The target is the bacterial imidazole glycerol phosphate synthase subunit HisF.

Target sequence: MSVNTAAVLNPDLLSKASAMFGSVHVVAAIDAKKQEDGRYAVYINGGRKKTNLNAVDWAKKCEELGAGEILLTSMDRDGKKSGFDLELTKSVSQAVSIPVTASGGAGSIKDFYDVLTEGYADAALAASLFHFHELDITELKRALRDKGIAVNI

Starting minibinder sequence: RPPRIRELEILRKKPDDDPKVHSDAEGRIGASVGENGVSKFVSAEEDDDESFEYFLRVVRRELGFSDDELDKARELRREIRM

Here is the predicted structure of the unmutated complex.
Amino acid sequence: MSVNTAAVLNPDLLSKASAMFGSVHVVAAIDAKKQEDGRYAVYINGGRKKTNLNAVDWAKKCEELGAGEILLTSMDRDGKKSGFDLELTKSVSQAVSIPVTASGGAGSIKDFYDVLTEGYADAALAASLFHFHELDITELKRALRDKGIAVNI
Amino acid sequence: RPPRIRELEILRKKPDDDPKVHSDAEGRIGASVGENGVSKFVSAEEDDDESFEYFLRVVRRELGFSDDELDKARELRREIRM
Repeated sequence: MSVNTAAVLNPDLLSKASAMFGSVHVVAAIDAKKQEDGRYAVYINGGRKKTNLNAVDWAKKCEELGAGEILLTSMDRDGKKSGFDLELTKSVSQAVSIPVTASGGAGSIKDFYDVLTEGYADAALAASLFHFHELDITELKRALRDKGIAVNI
Repeated sequence: RPPRIRELEILRKKPDDDPKVHSDAEGRIGASVGENGVSKFVSAEEDDDESFEYFLRVVRRELGFSDDELDKARELRREIRM
């Protein structure tokens, strides 16, 4: 049973982890996929099982239960290098007070800029397989700083 | 074969040096720690006890987790598996 699967099935697990480590140390992972009605559903079991949970509502519950950060993965964008899911990320980021890390869809420096601005993300996952044109995290940080995003170099 | 570690990087707008406990895409326990606005996230590729103990050694060595934090991670893994 996975941590994000376990938390969906037994929400007290997040509260226990928060009590063990302190809330600032606990990251709740959420896998979300857009439905025909335009809402995002939470998936568990590595994306193999849809739940009845709305992603925005579940993120708010995770914060209430003691998570200090959300790692939000768009199943629609994961592995596609077509850009982060700005709609999903904005909806979740604006619904919680804790930091949100966007994941899924990274393909270019522009994608990082967009999700950190238009998407309102606090952080973005740079997958270890992101090797297009030898771009690395240091180059990404410099490019974002040059575009006015406050990052440490 | 030897256990493998999955590694990822997280770019943060606001630096956050606090150690973090995560779930990876397969729901395994992962850990991260940040420096200069970049967090290094690690998790085991396999879900077995040998791979988990190897992951804990990496987390101690590379992320600086204390023995107390490692014991808490073992307890959390037991809670997940119940």

All structures are computer models, and every effect on binding is predicted from them rather than measured.

## Step 1: S23→L

With S23→L, in the binder's second strand, predicted affinity is much higher. The serine lies against target V3 and hydrogen-bonds to the backbone of N4. The leucine instead meets target L14, while its main chain pairs with target V27 and A29. A larger nonpolar side chain probably suits these hydrophobic surroundings and helps seat the strand. Elsewhere, binder L11 and L76 gain contacts with target I137 and A17 respectively, and binder I80 leaves target V3. The mutation is carried forward.

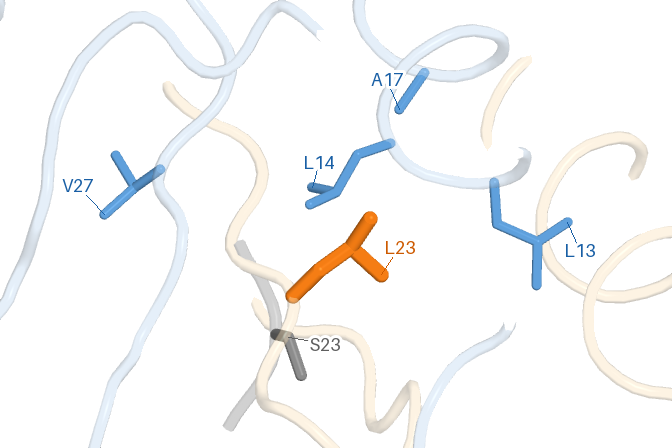
S23→L near target L13, L14, A17 and V27, with the old binder overlaid on the new pose (old side chain gray, new one orange, target residues blue). Dashes in these pictures mark polar contacts in a single prediction; some don't hold up in repeat predictions, and the text doesn't count them.

## Step 2: P15→Y

The loop mutation P15→Y comes out far behind the best design so far in the prediction. The proline rests against target N152, whereas the tyrosine variant cannot be placed reliably on the target. Proline restricts backbone rotation, so it may hold this loop in a useful shape, or the aromatic ring may simply not fit. Proline stays.

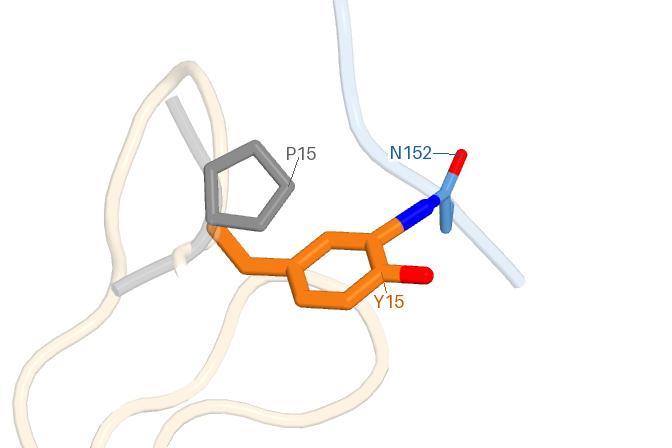
P15→Y beside target N152.

## Step 3: L11→G/K72→H

Combining L11→G in the first strand with K72→H in the second helix greatly reduces predicted binding. Binder L11 pairs with the backbone of target A124 and nestles among F130, I137, L140 and K141, while binder K72 contacts target M20 and F21. The variant has no dependable bound model. Glycine removes a hydrophobic anchor and loosens the strand, a plausible cause, although the two effects cannot be separated. Neither mutation is kept.

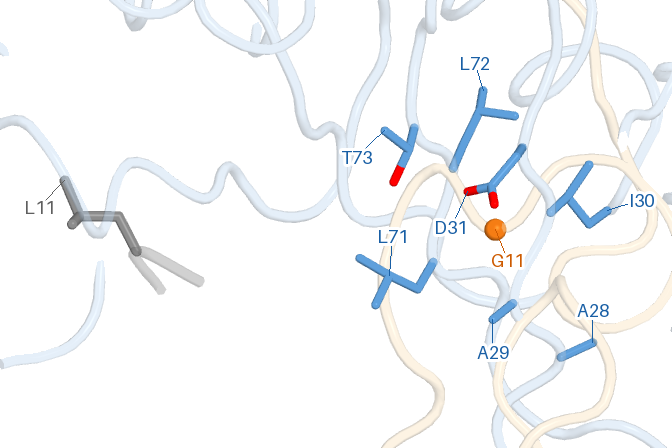
L11→G, with the variant superimposed on the earlier design's pose, shown with target A28 to D31 and L71 to T73.

## Step 4: L8→Y/K72→E

Together, L8→Y and K72→E are predicted to be neutral. In the binder's first strand, tyrosine keeps the leucine's contact with target L125 and adds A127. The glutamate still touches target F21 but loses the lysine's packing and hydrogen bond with M20. Both changes may be tolerated, or a gain may offset a loss. The pair is set aside.

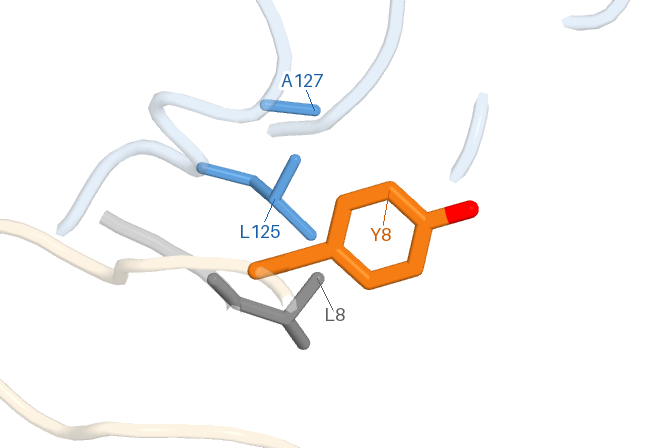
L8→Y next to target L125 and A127.

## Step 5: E9→S

Predicted binding is essentially unchanged by E9→S, in the first strand. Serine gives up the glutamate's contacts with target A127 and F130 but preserves the main-chain hydrogen bond to A126. This suggests that the position contributes chiefly through its backbone. Glutamate is retained.

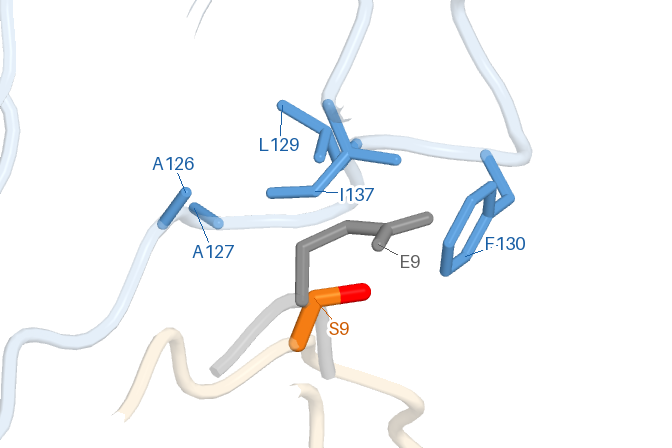
E9→S with target A126, A127, L129, F130 and I137.

## Step 6: L23→N

L23→N is predicted to be strongly deleterious. Where the leucine touches target L14 and pairs with V27 and A29, the asparagine variant yields no trustworthy bound arrangement. The two side chains are similar in size, so polarity is the likely problem, since an amide is costly to bury without hydrogen-bond partners. That reading also fits the poorer showing of serine here. Leucine remains.

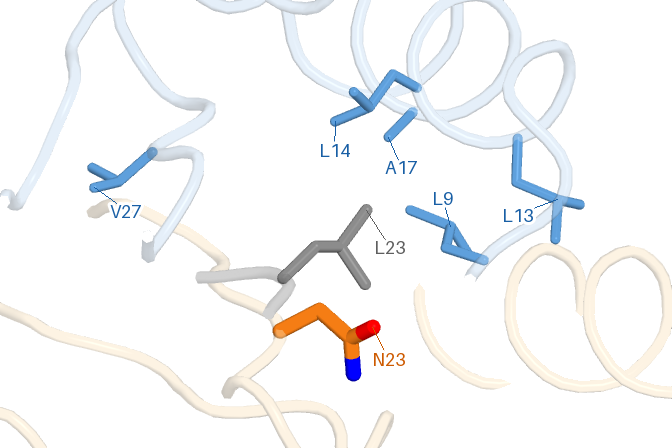
L23→N, with the variant overlaid on the earlier design's pose, among target L9, L13, L14, A17 and V27.

## Step 7: P19→D

After P19→D, in the loop leading into the second strand, predicted affinity is much lower. Both residues hydrogen-bond through their backbone to target H25, so the contacts do not explain the drop. Loss of proline's rigidity, or another negative charge in an already acidic loop, may be responsible. The mutation is discarded.

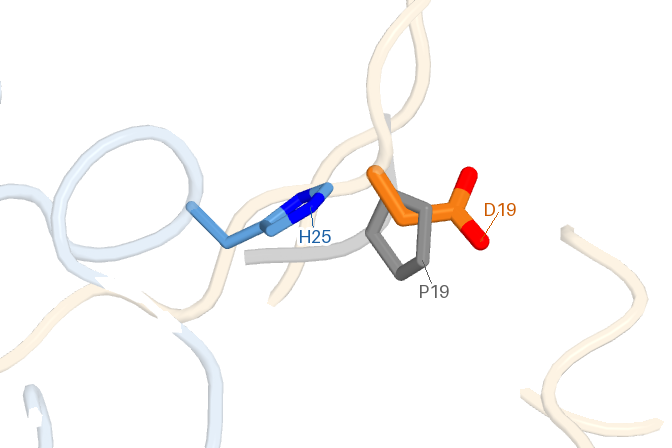
P19→D beside target H25.

## Step 8: D47→F/L76→W

The double mutant D47→F/L76→W is far inferior by the score. Binder position 47, in a loop, has no consistent target contact with either residue. In the second helix, leucine touches target A17 and M20, whereas tryptophan touches L13 and A17, and binder K72 loses its hydrogen bond to the target M20 backbone. The bulky ring may displace the helix, but an effect of the phenylalanine on the binder's fold cannot be excluded. Both are dropped.

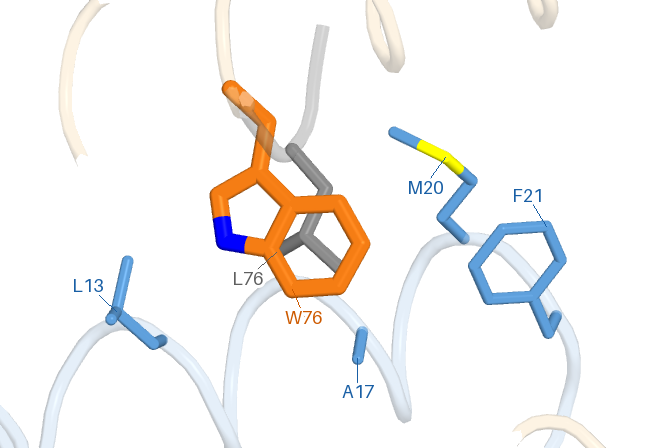
L76→W facing target L13, A17, M20 and F21.

## Step 9: D18→R

Predicted binding is improved by the loop mutation D18→R. Aspartate contacts only target H25, while the longer arginine lies against both V24 and H25. The extra packing may account for the gain, and reversing the charge could also ease repulsion within this acidic binder loop. The arginine joins L23 in the best design so far.

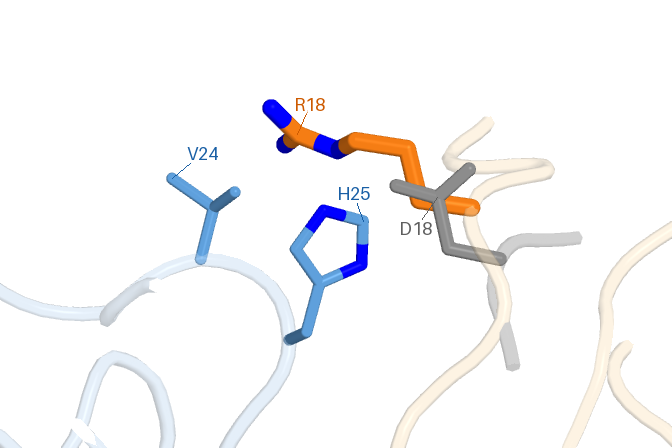
D18→R alongside target V24 and H25.

## Step 10: L8→A/E26→D

The pair L8→A/E26→D comes out ahead in the prediction. Alanine maintains the leucine's contacts with target L125 and A127. In the loop after the binder's second strand, aspartate keeps the contact with target I44 and the hydrogen bond to the N45 backbone, and trades packing against N45 for a hydrogen bond to the G46 backbone. The shorter acid may fit this target loop more neatly, though neither mutation is tested alone. Both are carried forward.

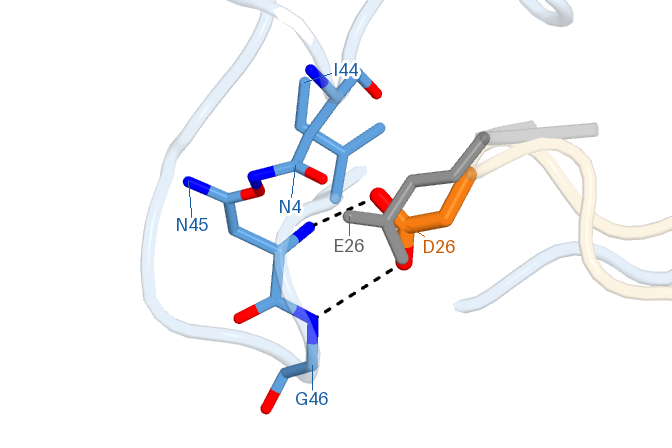
E26→D with target N4, I44, N45 and G46.

## Step 11: D24→T/E79→D

D24→T/E79→D leaves predicted affinity about level. Either residue at binder position 24, in the second strand, only grazes target A29, and either acid at 79, in the second helix, forms a salt bridge with target K16. New contacts from binder A25 to target W58 and from binder R28 to target N45 bring no evident net benefit. The pair is not adopted.

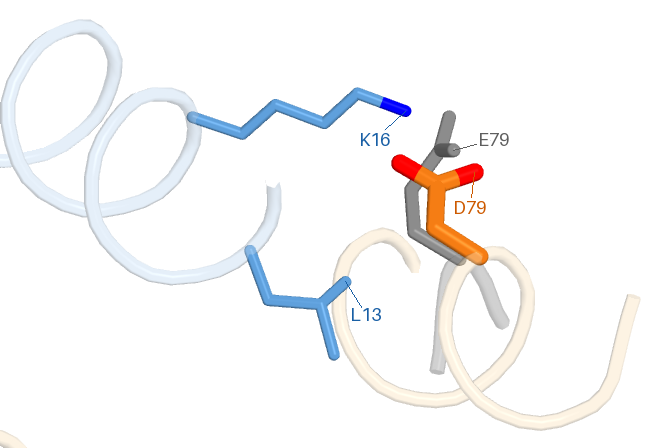
E79→D near target L13 and K16.

## Step 12: E9→I/I10→V

The adjacent first-strand mutations E9→I/I10→V are predicted to be neutral. Isoleucine reproduces the glutamate's backbone bond to target A126 and its contact with F130. Valine, one carbon smaller than the residue it replaces, holds on to target L125 but no longer reaches T101. Contacts gained elsewhere, including a main-chain bond between binder A25 and target A7, may compensate. Neither mutation is retained.

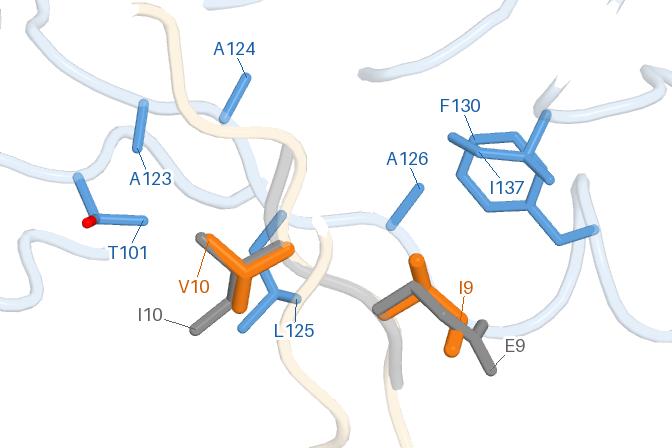
E9→I/I10→V with target T101, A123 to A126, F130 and I137.

## Step 13: E9→W/A25→R

With E9→W/A25→R, predicted binding is about the same. Tryptophan keeps the glutamate's contacts and adds target H131 and I137. The alanine at loop position 25 touches only target V8, while arginine also reaches I44, L53 and W58 and hydrogen-bonds to the L9 backbone. Binder L23 meanwhile shifts from target L13 to L9. The cost of ordering large side chains and stripping away their water may cancel the added contact. The variant is set aside.

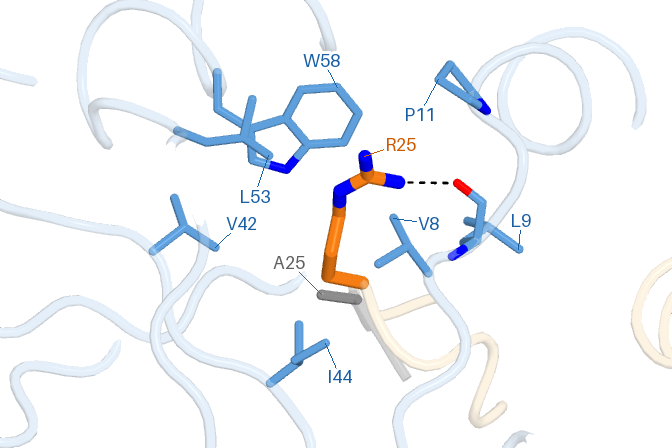
A25→R amid target V8, L9, I44, L53 and W58.

## Step 14: E75→D

E75→D, in the second helix, comes out level in the prediction. Glutamate leans on target M20, which the shorter aspartate only brushes, and binder D26 picks up packing against target N45. Close contact from position 75 appears dispensable. The best design so far keeps its glutamate.

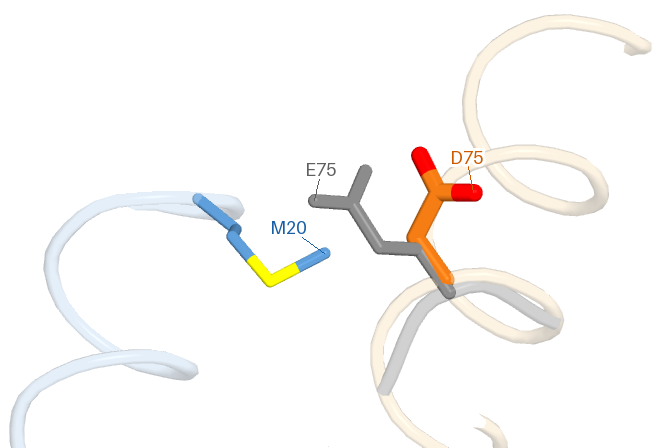
E75→D beside target M20.

## Step 15: E9→L/K13→L

By the score, E9→L/K13→L is comparable to the best design so far. Leucine at 9 keeps the backbone bond to target A126 but loses F130. At loop position 13, leucine cannot make the lysine's side-chain hydrogen bonds to the backbone of target L116 and A121, and it also loses I149. Packing against target L116 and D122 survives, as does main-chain pairing with D122, and these may be the more important interactions. The pair is not kept.

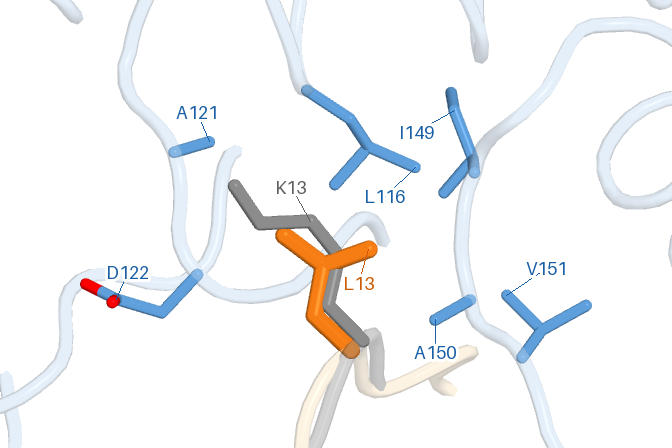
K13→L with target L116, A121, D122 and I149 to V151.

## Step 16: E7→D/A25→L

Predicted affinity hardly moves with E7→D/A25→L. Both acids at position 7, in the first strand, make only glancing contact with target A127. At 25, leucine exchanges the alanine's contact with target V8 for I44 and W58. As with arginine, reaching this patch offers no apparent advantage, and both mutations are left out.

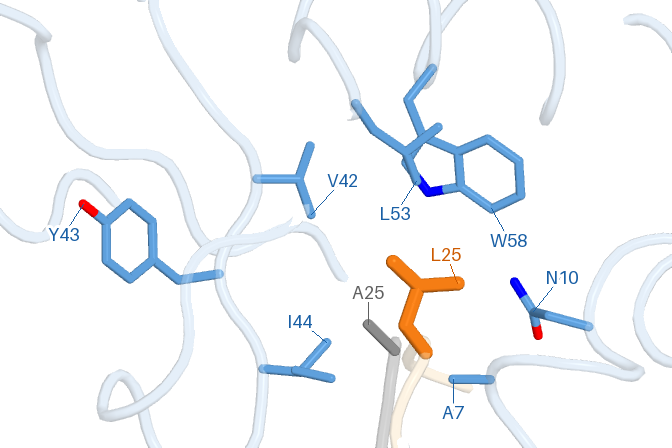
A25→L near target A7, I44, L53 and W58.

## Step 17: A8→S

A8→S is predicted to be neutral. Serine sits against target L125 and A127 just as alanine does, while binder D26 and F41 gain contacts with target N45 and L71 respectively. This strand position seems able to accept a small polar group. Alanine stays.

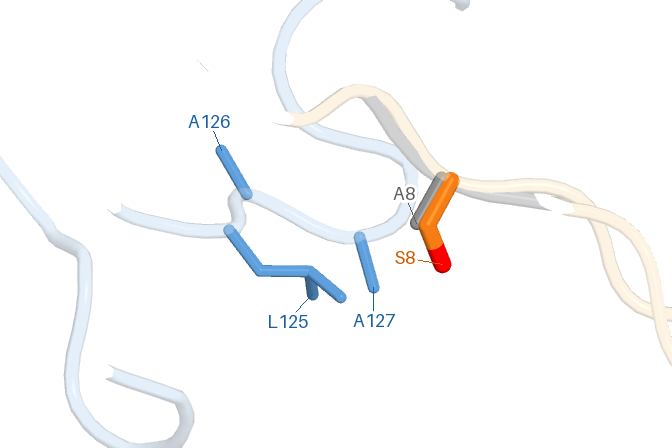
A8→S against target L125, A126 and A127.

## Step 18: E9→N

E9→N leaves predicted binding effectively unchanged. Asparagine loses the contact with target F130 but, like every residue tried here, preserves the main-chain bond to A126. The result again points to strand pairing as this position's main role. The mutation is not carried forward.

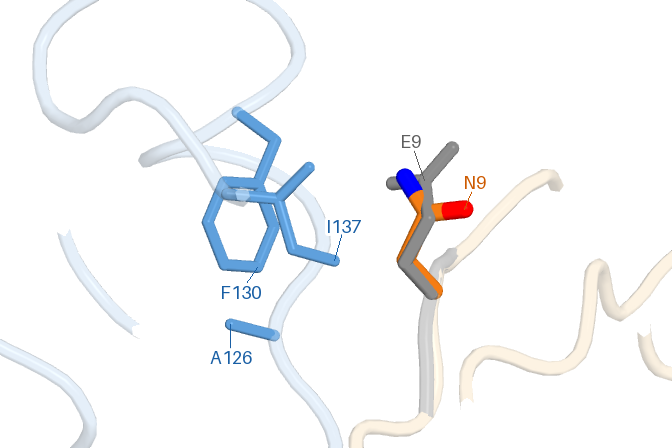
E9→N with target A126, F130 and I137.

## Step 19: K13→R

The charge-conserving mutation K13→R roughly ties with the best design so far in the prediction. Arginine retains the packing against target L116, D122 and I149 and the hydrogen bonds to L116 and D122, losing only the bond to A121. In agreement with the leucine variant, that bond seems inessential. Lysine is kept.

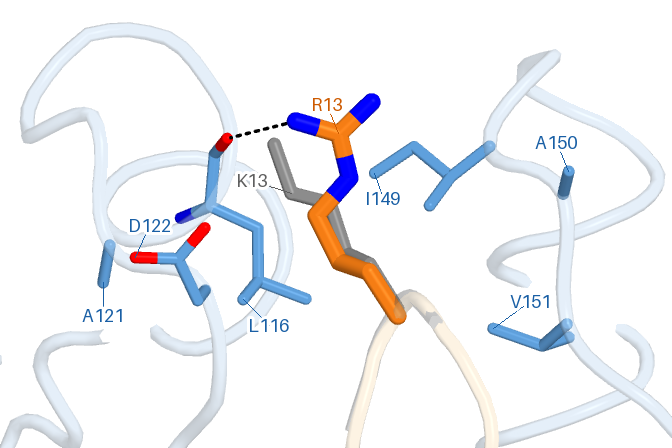
K13→R among target L116, A121, D122 and I149 to V151.

## The resulting design

The best design overall is that of step 10, which carries L8→A/D18→R/S23→L/E26→D. Its predicted affinity is much higher than that of the starting binder, and its interface is modelled with confidence.

Final sequence: RPPRIREAEILRKKPDDRPKVHLDADGRIGASVGENGVSKFVSAEEDDDESFEYFLRVVRRELGFSDDELDKARELRREIRM

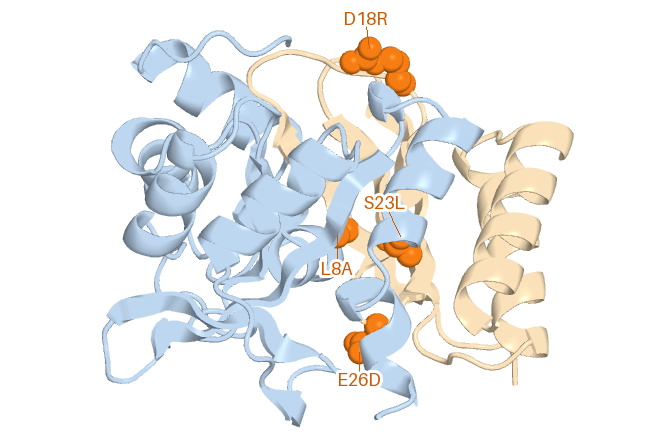
The whole final complex, with the target in pale blue, the binder in pale orange and the side chains that differ from the start as orange spheres.

## What the target asks of a binder

The predictions favor a binder that pairs two strands with the target's backbone: binder E9 and L11 with target A126 and A124, and binder V21 and L23 with target H25, V27 and A29. Hydrophobic side chains accompany this pairing. The clearest preference is for leucine at binder position 23, against target L13 and L14. Binder L11, against target L140 and K141, probably serves as another anchor, although it is changed only alongside a second mutation.

In the binder's loops, the predictions favor prolines at 15 and 19 and arginine over aspartate at 18, beside target V24 and H25. Aspartate at 26, bonding to the backbone of target N45 and G46, is favored in combination with alanine at 8. The second helix supplies L76 against target A17 and M20, and an acid at 79 opposite target K16. Binder R12 and K20 form modelled salt bridges with target E69, but their importance is untested.

Binder position 9 accepts diverse side chains, and 7, 8, 13, 24, 25 and 75 also appear tolerant, so extra contacts there need not raise predicted affinity. The changes to avoid, by these predictions, are serine or asparagine at 23, tyrosine at 15, aspartate at 19, and the combinations L11→G/K72→H and D47→F/L76→W.